# Replacements in an antibody Fv directed at Plexin-B3

The target was the IPT/TIG domain of human Plexin-B3: PSIDAVEPLTGPPEGGLALTILGSNLGRAFADVQYAVSVASRPCNPEPSLYRTSARIVCVTSPAPNGTTGPVRVAIKSQPPGISSQHFTYQ

The starting Fv, with heavy (H:) and light (L:) chains each numbered sequentially, was: VH: QVQLVQSGAEVKKPGASVKVSCKASGYPFYIFYIHWVRQAPGQGLEWMGRISPKNGYAKYAPRLQDRVTMTRDTSTSTVYMELSSLRSEDTAVYYCARFDHVDYKAYWGQGTTVTVSS VL: DVVMTQSPLSLPVTLGQPASISCKSSQSLENSNSYSRLHWFQQRPGQSPRRLIYKRSKRDSGVPDRFSGSGSGTDFTLKISRVEAEDVGVYYCMQYRVSGSTFGQGTRLEIK

This is the structural model for those sequences.
Amino acid sequence: PSIDAVEPLTGPPEGGLALTILGSNLGRAFADVQYAVSVASRPCNPEPSLYRTSARIVCVTSPAPNGTTGPVRVAIKSQPPGISSQHFTYQ
Amino acid sequence: QVQLVQSGAEVKKPGASVKVSCKASGYPFYIFYIHWVRQAPGQGLEWMGRISPKNGYAKYAPRLQDRVTMTRDTSTSTVYMELSSLRSEDTAVYYCARFDHVDYKAYWGQGTTVTVSS
Amino acid sequence: DVVMTQSPLSLPVTLGQPASISCKSSQSLENSNSYSRLHWFQQRPGQSPRRLIYKRSKRDSGVPDRFSGSGSGTDFTLKISRVEAEDVGVYYCMQYRVSGSTFGQGTRLEIK
């Protein structure tokens, strides 16, 4: 998987924010990505009805302490993880 | 098509409480914040708070946080805003709204008129 | 608590002429990811509000390109390059920080 864009790049520590991940090779079916997404090392829960095969994942952020920062990762079975160049910050 | 449908108009006396509902349809309910915004007659918009339908966490405007509670019911795709200790200045149209970046649109409920009169 | 101050509060404009609305915040709206935490809304008479601009300068879907947003820090501007009759209404800026959101007082745009 390859991540081209992440929107937005900040969100509240409480989580619950919809996060859009655009890229290529983001799975061949939703089952490939259902548990594959993390944001700053916290789960981001993908939404099946907004998934576009290979191209887009929309997921909901988990809570994290204020100031937590890190990349978006898409780790699909048997593939090197896709890692975003920009970091997401909980603030 | 995305819809936010609110409960009907309410007339209340000072000191009472009101609970306005906002039923969402046409999209995955749990993934977008729902905001509450009110507008008194002839006045501007006032942000009241937001709630995450996913986890139920809410953030309230400081002026109102002592009197406002927001909740959700995931089984009916509905959020609620309850305002207690009503005063005449709480007379307003109350809107729920979904703001997001996924389809780059804001969606608003039709508004709920709450009238507080003695 | 972030105070949003709009000017002017009343803006009579001739059809076809430009309009400019200022919004100032009591605290910086910049974030570490190079955008401003500011939206612009329009409320036509008798209607629910409508978002025009998100992230200071990005137009919502279906918003005509005669609307543009600009600014940085604490000073922001909404411009309408050529006012049309359908643009009559009240315009609000809104800041949206993690701690909560605040609207400006509104600017009433009228055709003179």

All structures and outcomes here are a model's predictions, plausible but unconfirmed by measurement.

## Round 1: H:V102I and H:D103E

Both replacements lengthened CDR-H3 side chains. H:Val102 grazed Thr20, Arg56 and Val58 (target residues carry no prefix), while H:Asp103 had no stable partner. The variant was predicted to bind about as tightly as the starting Fv, which remained the incumbent. H:Ile102 reached Ala18, but H:Phe32 lost that same residue, so packing was perhaps just redistributed.

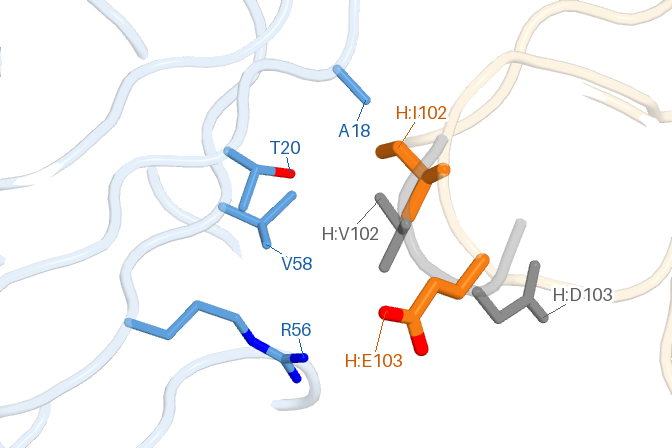
H:V102I and H:D103E near Ala18, Thr20, Arg56 and Val58, with old side chains gray, new ones orange and target residues blue. Each close-up shows one of several predicted models, with close polar atoms joined by dashes; the description keeps to bonds found in a majority of the models.

## Round 2: H:Y33F and H:S52A

Each replacement removed a hydroxyl. In CDR-H1, H:Tyr33 hydrogen-bonded to the Gly15 backbone and lay against Gly16 and Leu17; in CDR-H2, H:Ser52 brushed Gly16. Introducing the pair improved predicted binding and gave a new incumbent.

H:Phe33 gave up the hydrogen bond and settled against Pro12 and Leu17, while H:Ala52 still brushed Gly16. A nonpolar ring probably suited those hydrophobic neighbours, although neither replacement was tested alone.

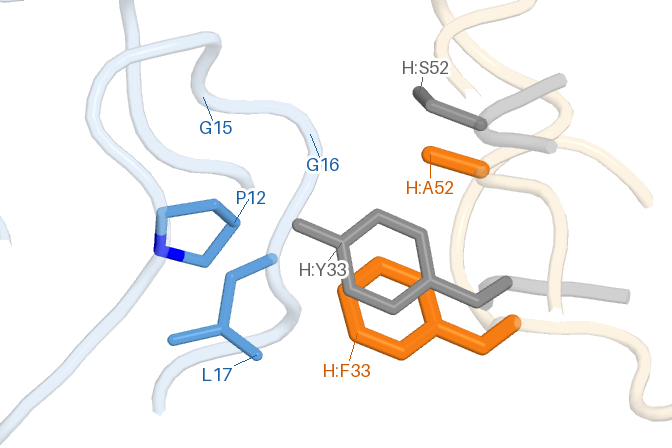
H:Y33F and H:S52A beside Pro12, Gly15, Gly16 and Leu17.

## Round 3: H:Y104N and L:K55Y

Both old residues faced Glu7: H:Tyr104 in CDR-H3 touched it lightly, and L:Lys55 in CDR-L2 formed a salt bridge with it. Here the replacements lowered predicted binding and were dropped. H:Asn104 found no partner, and L:Tyr55 rested on Pro8. Losing the charge pair was a likely cost, which the new ring packing apparently did not repay.

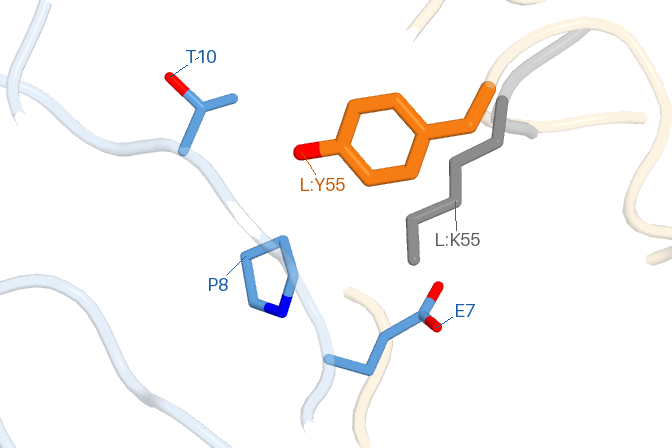
L:K55Y with Glu7, Pro8 and Thr10, the old binder superposed on the new pose.

## Round 4: H:Y30N and H:Y57N

H:Tyr30 in CDR-H1 hydrogen-bonded to Glu47 and lay across it and Val60, while H:Tyr57 in CDR-H2 leaned on Glu14. The double asparagine variant was modelled as binding about as tightly as the incumbent, which stayed.

H:Asn30 disengaged, whereas H:Asn57 still met Glu14. A new hydrogen bond from L:Tyr35 to the Leu9 backbone may have offset the losses.

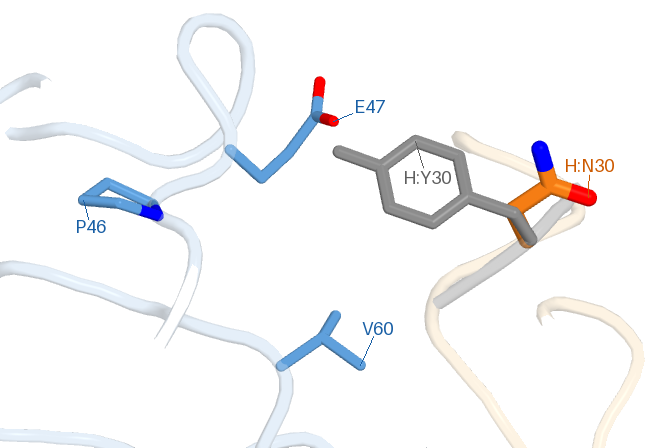
H:Y30N beside Pro46, Glu47 and Val60.

## Round 5: H:H101D and H:V102I

In the incumbent's CDR-H3, H:His101 sat against Ala18 and H:Val102 against Val58. Putting in aspartate and isoleucine brought a decline in computed binding, and neither was kept.

H:Ile102 retained Val58, but H:Asp101 made no lasting contact. I suspect the carboxylate, which would be costly to bury near Ala18 and could be repelled by Glu7.

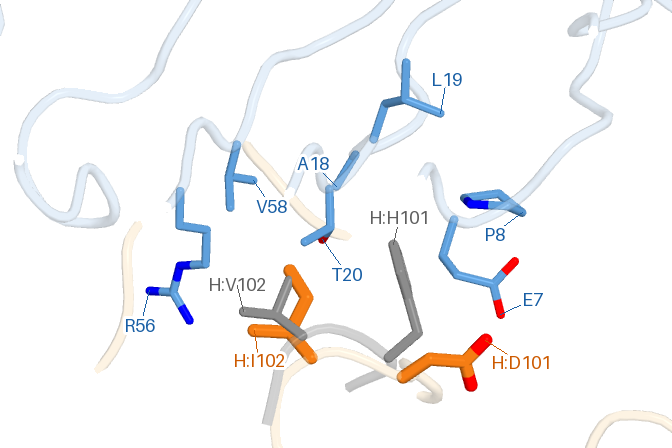
H:H101D and H:V102I among Glu7, Pro8, Ala18, Thr20 and Val58.

## Round 6: H:N55K and H:Y57H

These CDR-H2 positions shared Glu14, with H:Asn55 hydrogen-bonding to its backbone and H:Tyr57 resting against it. Here the replacements sharply lowered predicted binding, and the incumbent stood.

H:His57 still touched Glu14, but H:Lys55 lost the backbone bond, and H:Tyr30 came away from Glu47 and Val60. A long, flexible lysine probably could not reproduce the geometry of the short amide.

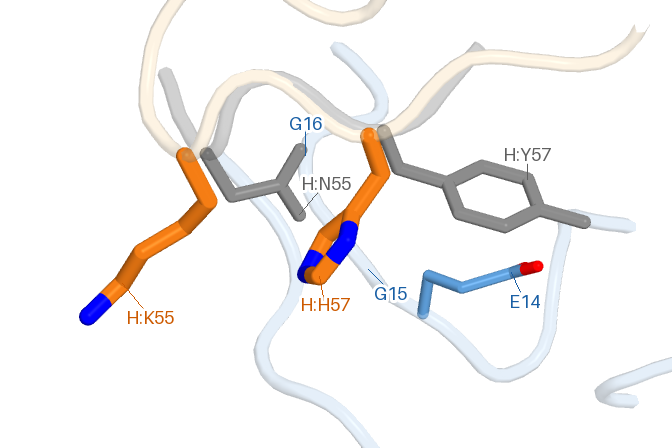
H:N55K and H:Y57H beside Glu14, Gly15 and Gly16.

## Round 7: L:N33G and L:R37Y

In CDR-L1, L:Asn33 lay against Leu9 and L:Arg37 just reached Thr10. The variant was predicted to bind more tightly than the incumbent and took its place.

L:Gly33 had no persistent contact, while L:Tyr37 packed against Pro8. Aromatic rings often pair well with proline, and glycine may have relaxed the loop; either could have contributed.

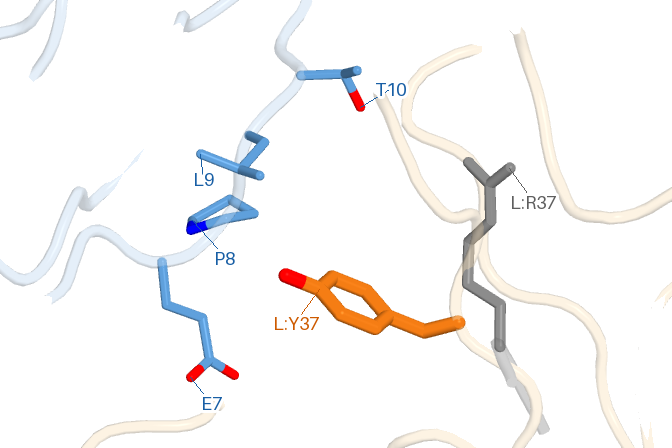
L:R37Y alongside Glu7, Pro8, Leu9 and Thr10.

## Round 8: H:V102I and L:R56I

H:Val102 rested on Val58, and L:Arg56 in CDR-L2 did not engage the target. Introducing isoleucine at both sites produced no real shift in predicted binding, so the incumbent stayed. H:Ile102 kept Val58 and L:Ile56 remained unengaged, suggesting that neither offered anything new. Some CDR-H1 packing against Ala18 and Leu50 slipped without evident cost.

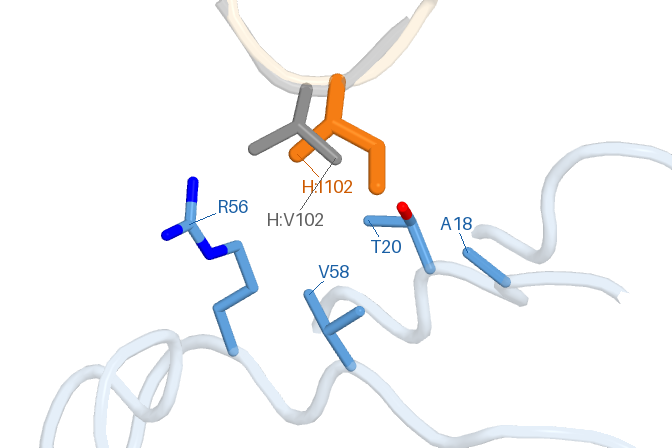
H:V102I with Ala18, Thr20, Arg56 and Val58.

## Round 9: L:N31S and L:S34G

Both replacements trimmed CDR-L1, where L:Asn31 had no regular partner and L:Ser34 skimmed Leu9. Here they kept modelled binding steady and were not carried forward.

L:Ser31 now skimmed Leu9, and L:Gly34 was free. Hydrogen bonds gained elsewhere, to Glu14, Arg56 and Leu9, may have balanced the separation of H:Tyr30 from Glu47.

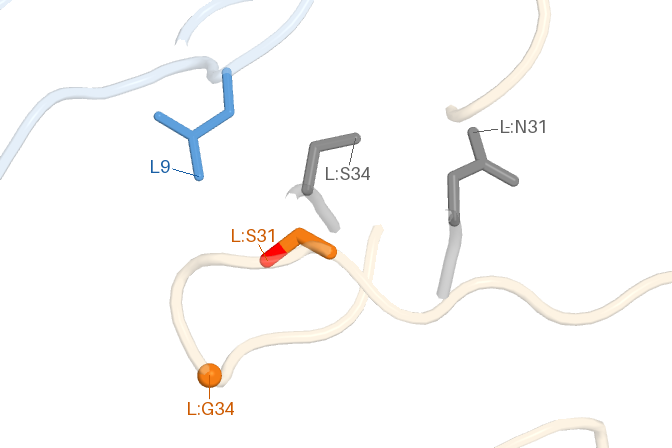
L:N31S and L:S34G near Leu9, the old binder overlaid on the new pose.

## Round 10: H:I31V and H:D103E

H:Ile31 in CDR-H1 touched Ala18, Glu47, Leu50 and Val60, while H:Asp103 still lacked a partner. Making both replacements improved predicted binding, and the variant became the incumbent.

H:Val31 retained only Glu47 and Val60, and H:Glu103 made no stable contact. The contacts did not explain the gain, nor could it be assigned to one replacement.

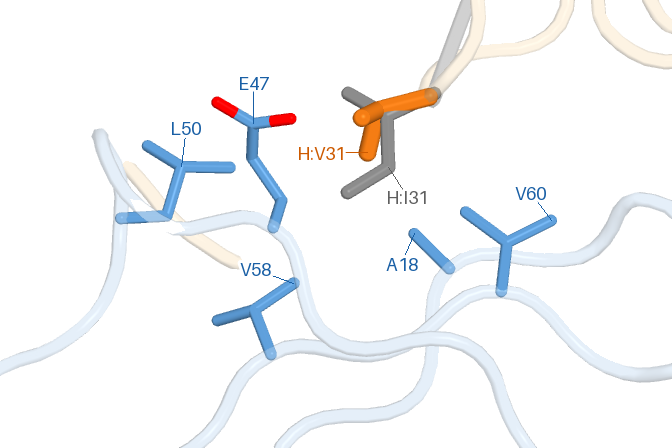
H:I31V among Ala18, Glu47, Leu50, Val58 and Val60.

## Round 11: H:V102I and L:S32K

H:Val102 still lay against Val58, and L:Ser32 in CDR-L1 had no hold on the target. The variant's predicted binding roughly matched that of the incumbent, which was retained.

H:Ile102 again met Val58, and L:Lys32 found no partner for its charge. L:Val98 gained Gln91 while H:Tyr30 let go of Glu47 and Val60, another hint that the tyrosine's contacts were negotiable.

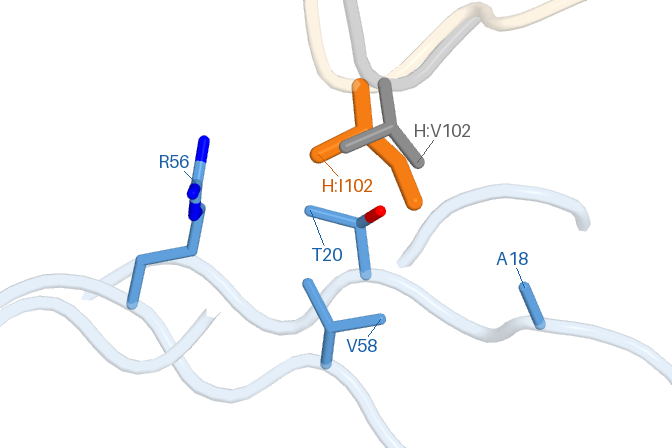
H:V102I near Ala18, Thr20, Arg56 and Val58.

## Round 12: H:Y57G and L:R56I

H:Tyr57 leaned on Glu14, whereas L:Arg56 remained unengaged. Here glycine and isoleucine left computed binding level, and the incumbent stayed.

H:Gly57 lost Glu14, and H:His101 traded its packing against Glu7 for Leu17 and Ala18. The ring at H:57 seemed dispensable, perhaps because CDR-H3 compensated.

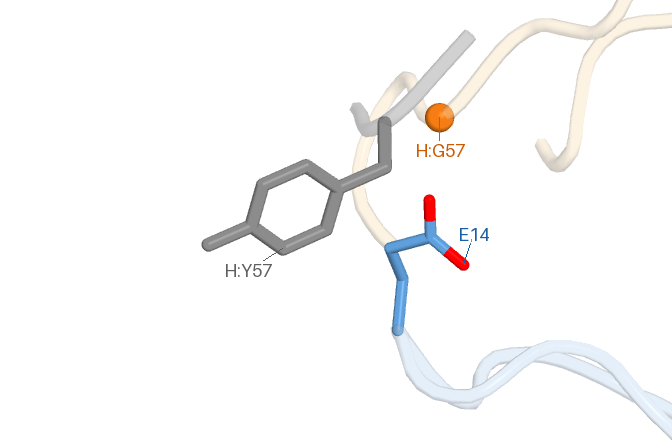
H:Y57G beside Glu14.

## Round 13: L:Y37R and L:R97T

This pair restored arginine in CDR-L1 and removed one from CDR-L3. By now L:Tyr37 only grazed Pro8, Leu9 and Thr10, and L:Arg97 brushed Thr10. The variant was predicted to bind about as tightly as the incumbent and was set aside.

L:Thr97 was unengaged, but L:Arg37 and L:Asn31 hydrogen-bonded to Thr10, and H:Arg50 formed a salt bridge with Glu14. Polar contacts could apparently stand in for the tyrosine here.

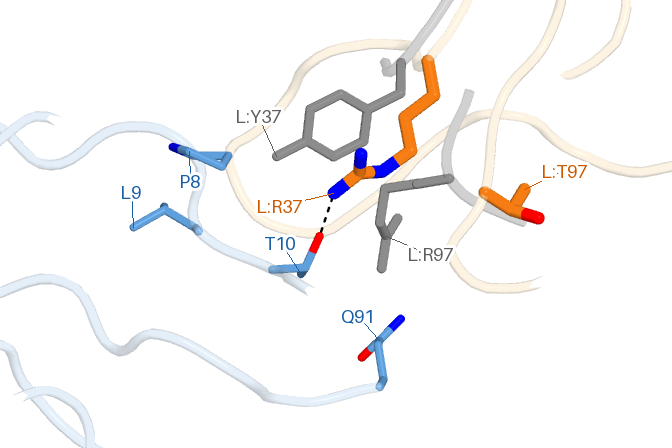
L:Y37R and L:R97T with Pro8, Leu9, Thr10 and Gln91.

## Round 14: H:V31L and L:R97P

H:Val31 sat against Glu47 and Val60, and L:Arg97 just reached Thr10. Introducing leucine and proline gave a decline in predicted binding, so both were discarded.

H:Leu31 spread across Ala18, Glu47, Leu50 and Val58, and L:Pro97 met Pro8 and Leu17. However, H:Pro28 lost Leu50 and H:Tyr30 lost Glu47. Leucine may have displaced its neighbours, or proline may have strained CDR-L3.

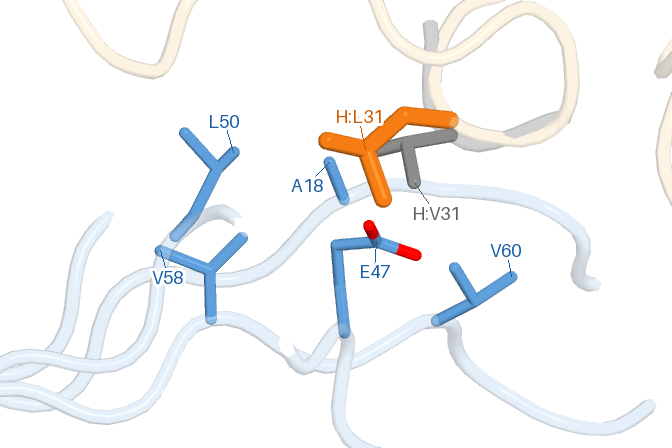
H:V31L among Ala18, Glu47, Leu50, Val58 and Val60.

## Round 15: H:V31K and H:N55H

H:Val31 contacted Glu47 and Val60, while H:Asn55 held the Glu14 backbone. Here the replacements greatly lowered predicted binding and were rejected.

The model could not place the Fv reliably, so no new contacts could be read. A charge near hydrophobic Val60 and a bulky ring in place of the amide were both plausible causes.

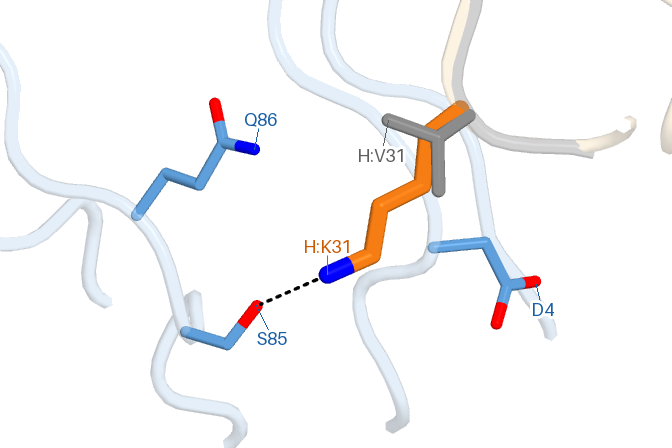
H:V31K with Asp4, Ser85 and Gln86, the old binder superposed on the new pose.

## Round 16: H:P28L and H:N55T

H:Pro28 in CDR-H1 rested against Glu47 and the helical Leu50, and H:Asn55 bonded to the Glu14 backbone. The variant was predicted to bind far less tightly than the incumbent, which stayed.

H:Leu28 kept only Leu50, and H:Thr55 merely skimmed Glu14, Gly15 and Gly16. Threonine was probably too short to make the backbone bond, though removing proline could also have loosened CDR-H1.

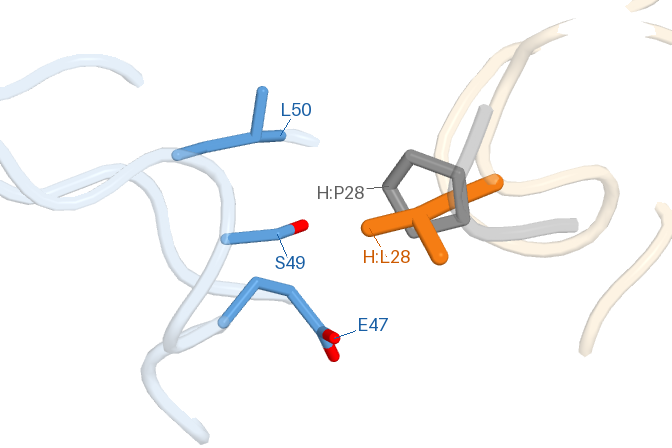
H:P28L beside Glu47, Ser49 and Leu50.

## Round 17: H:P28Y and H:H101D

H:Pro28 touched Glu47 and Leu50, while H:His101 lay against Glu7 and hydrogen-bonded to its backbone. Introducing tyrosine and aspartate caused a steep decline in modelled binding, and neither was kept.

H:Tyr28 met Ser49 and Leu50, H:Tyr30 lost Glu47 and Val60, and H:Asp101 again found no partner. The large ring may have disturbed CDR-H1, compounding the cost of an acid near Glu7.

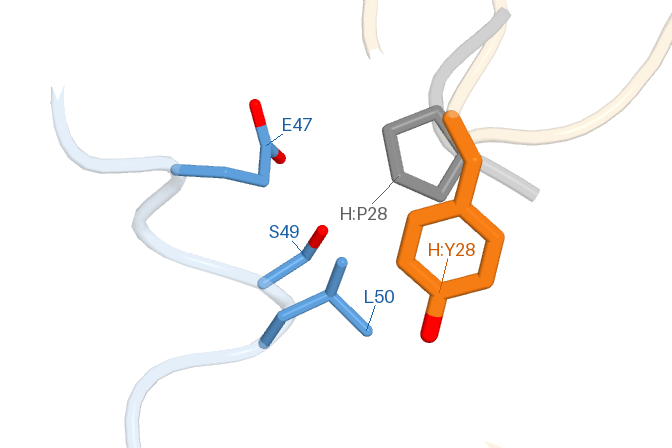
H:P28Y beside Glu47, Ser49 and Leu50.

## The final design

The best design was the incumbent from round 10, carrying H:I31V, H:Y33F, H:S52A, H:D103E, L:N33G and L:R37Y. It was predicted to bind far better than the starting Fv, and its interface was modelled with confidence.

Its sequence was: VH: QVQLVQSGAEVKKPGASVKVSCKASGYPFYVFFIHWVRQAPGQGLEWMGRIAPKNGYAKYAPRLQDRVTMTRDTSTSTVYMELSSLRSEDTAVYYCARFDHVEYKAYWGQGTTVTVSS VL: DVVMTQSPLSLPVTLGQPASISCKSSQSLENSGSYSYLHWFQQRPGQSPRRLIYKRSKRDSGVPDRFSGSGSGTDFTLKISRVEAEDVGVYYCMQYRVSGSTFGQGTRLEIK

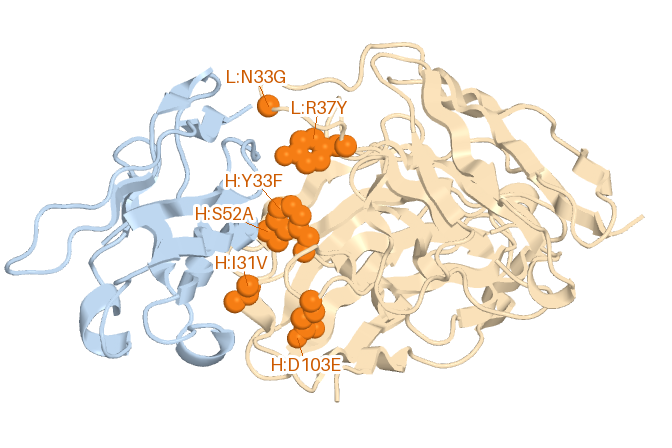
The final complex, with the target pale blue, the binder pale orange and side chains that differ from the start as orange spheres.

## What this target wants from a binder

Replacements always came in pairs, so the preferences of individual positions are inferences. Among polar contacts, the predictions favored the short amide of H:Asn55 at the Glu14 backbone, and H:His101 and positively charged L:Lys55 at Glu7. Every variant that replaced one of these fared worse, and those lacking H:Asn55 fared far worse.

For packing, they favored compact H:Pro28 and H:Val31 on the surface formed by Glu47, Leu50 and Val60, with the untested H:Phe32 covering Ala18 and Leu50. They also favored nonpolar H:Phe33 against Pro12, Gly16 and Leu17, accompanied by H:Ala52. L:Gly33 with L:Tyr37 helped as a pair, although the tyrosine did not appear essential. H:Tyr30 and H:Tyr57 could be exchanged with little net effect, and H:102 accepted valine or isoleucine against Val58.

The predictions argued against aspartate at H:101, larger residues at H:28, leucine or lysine at H:31, and giving up the Glu14 backbone bond or the Glu7 salt bridge for contacts elsewhere.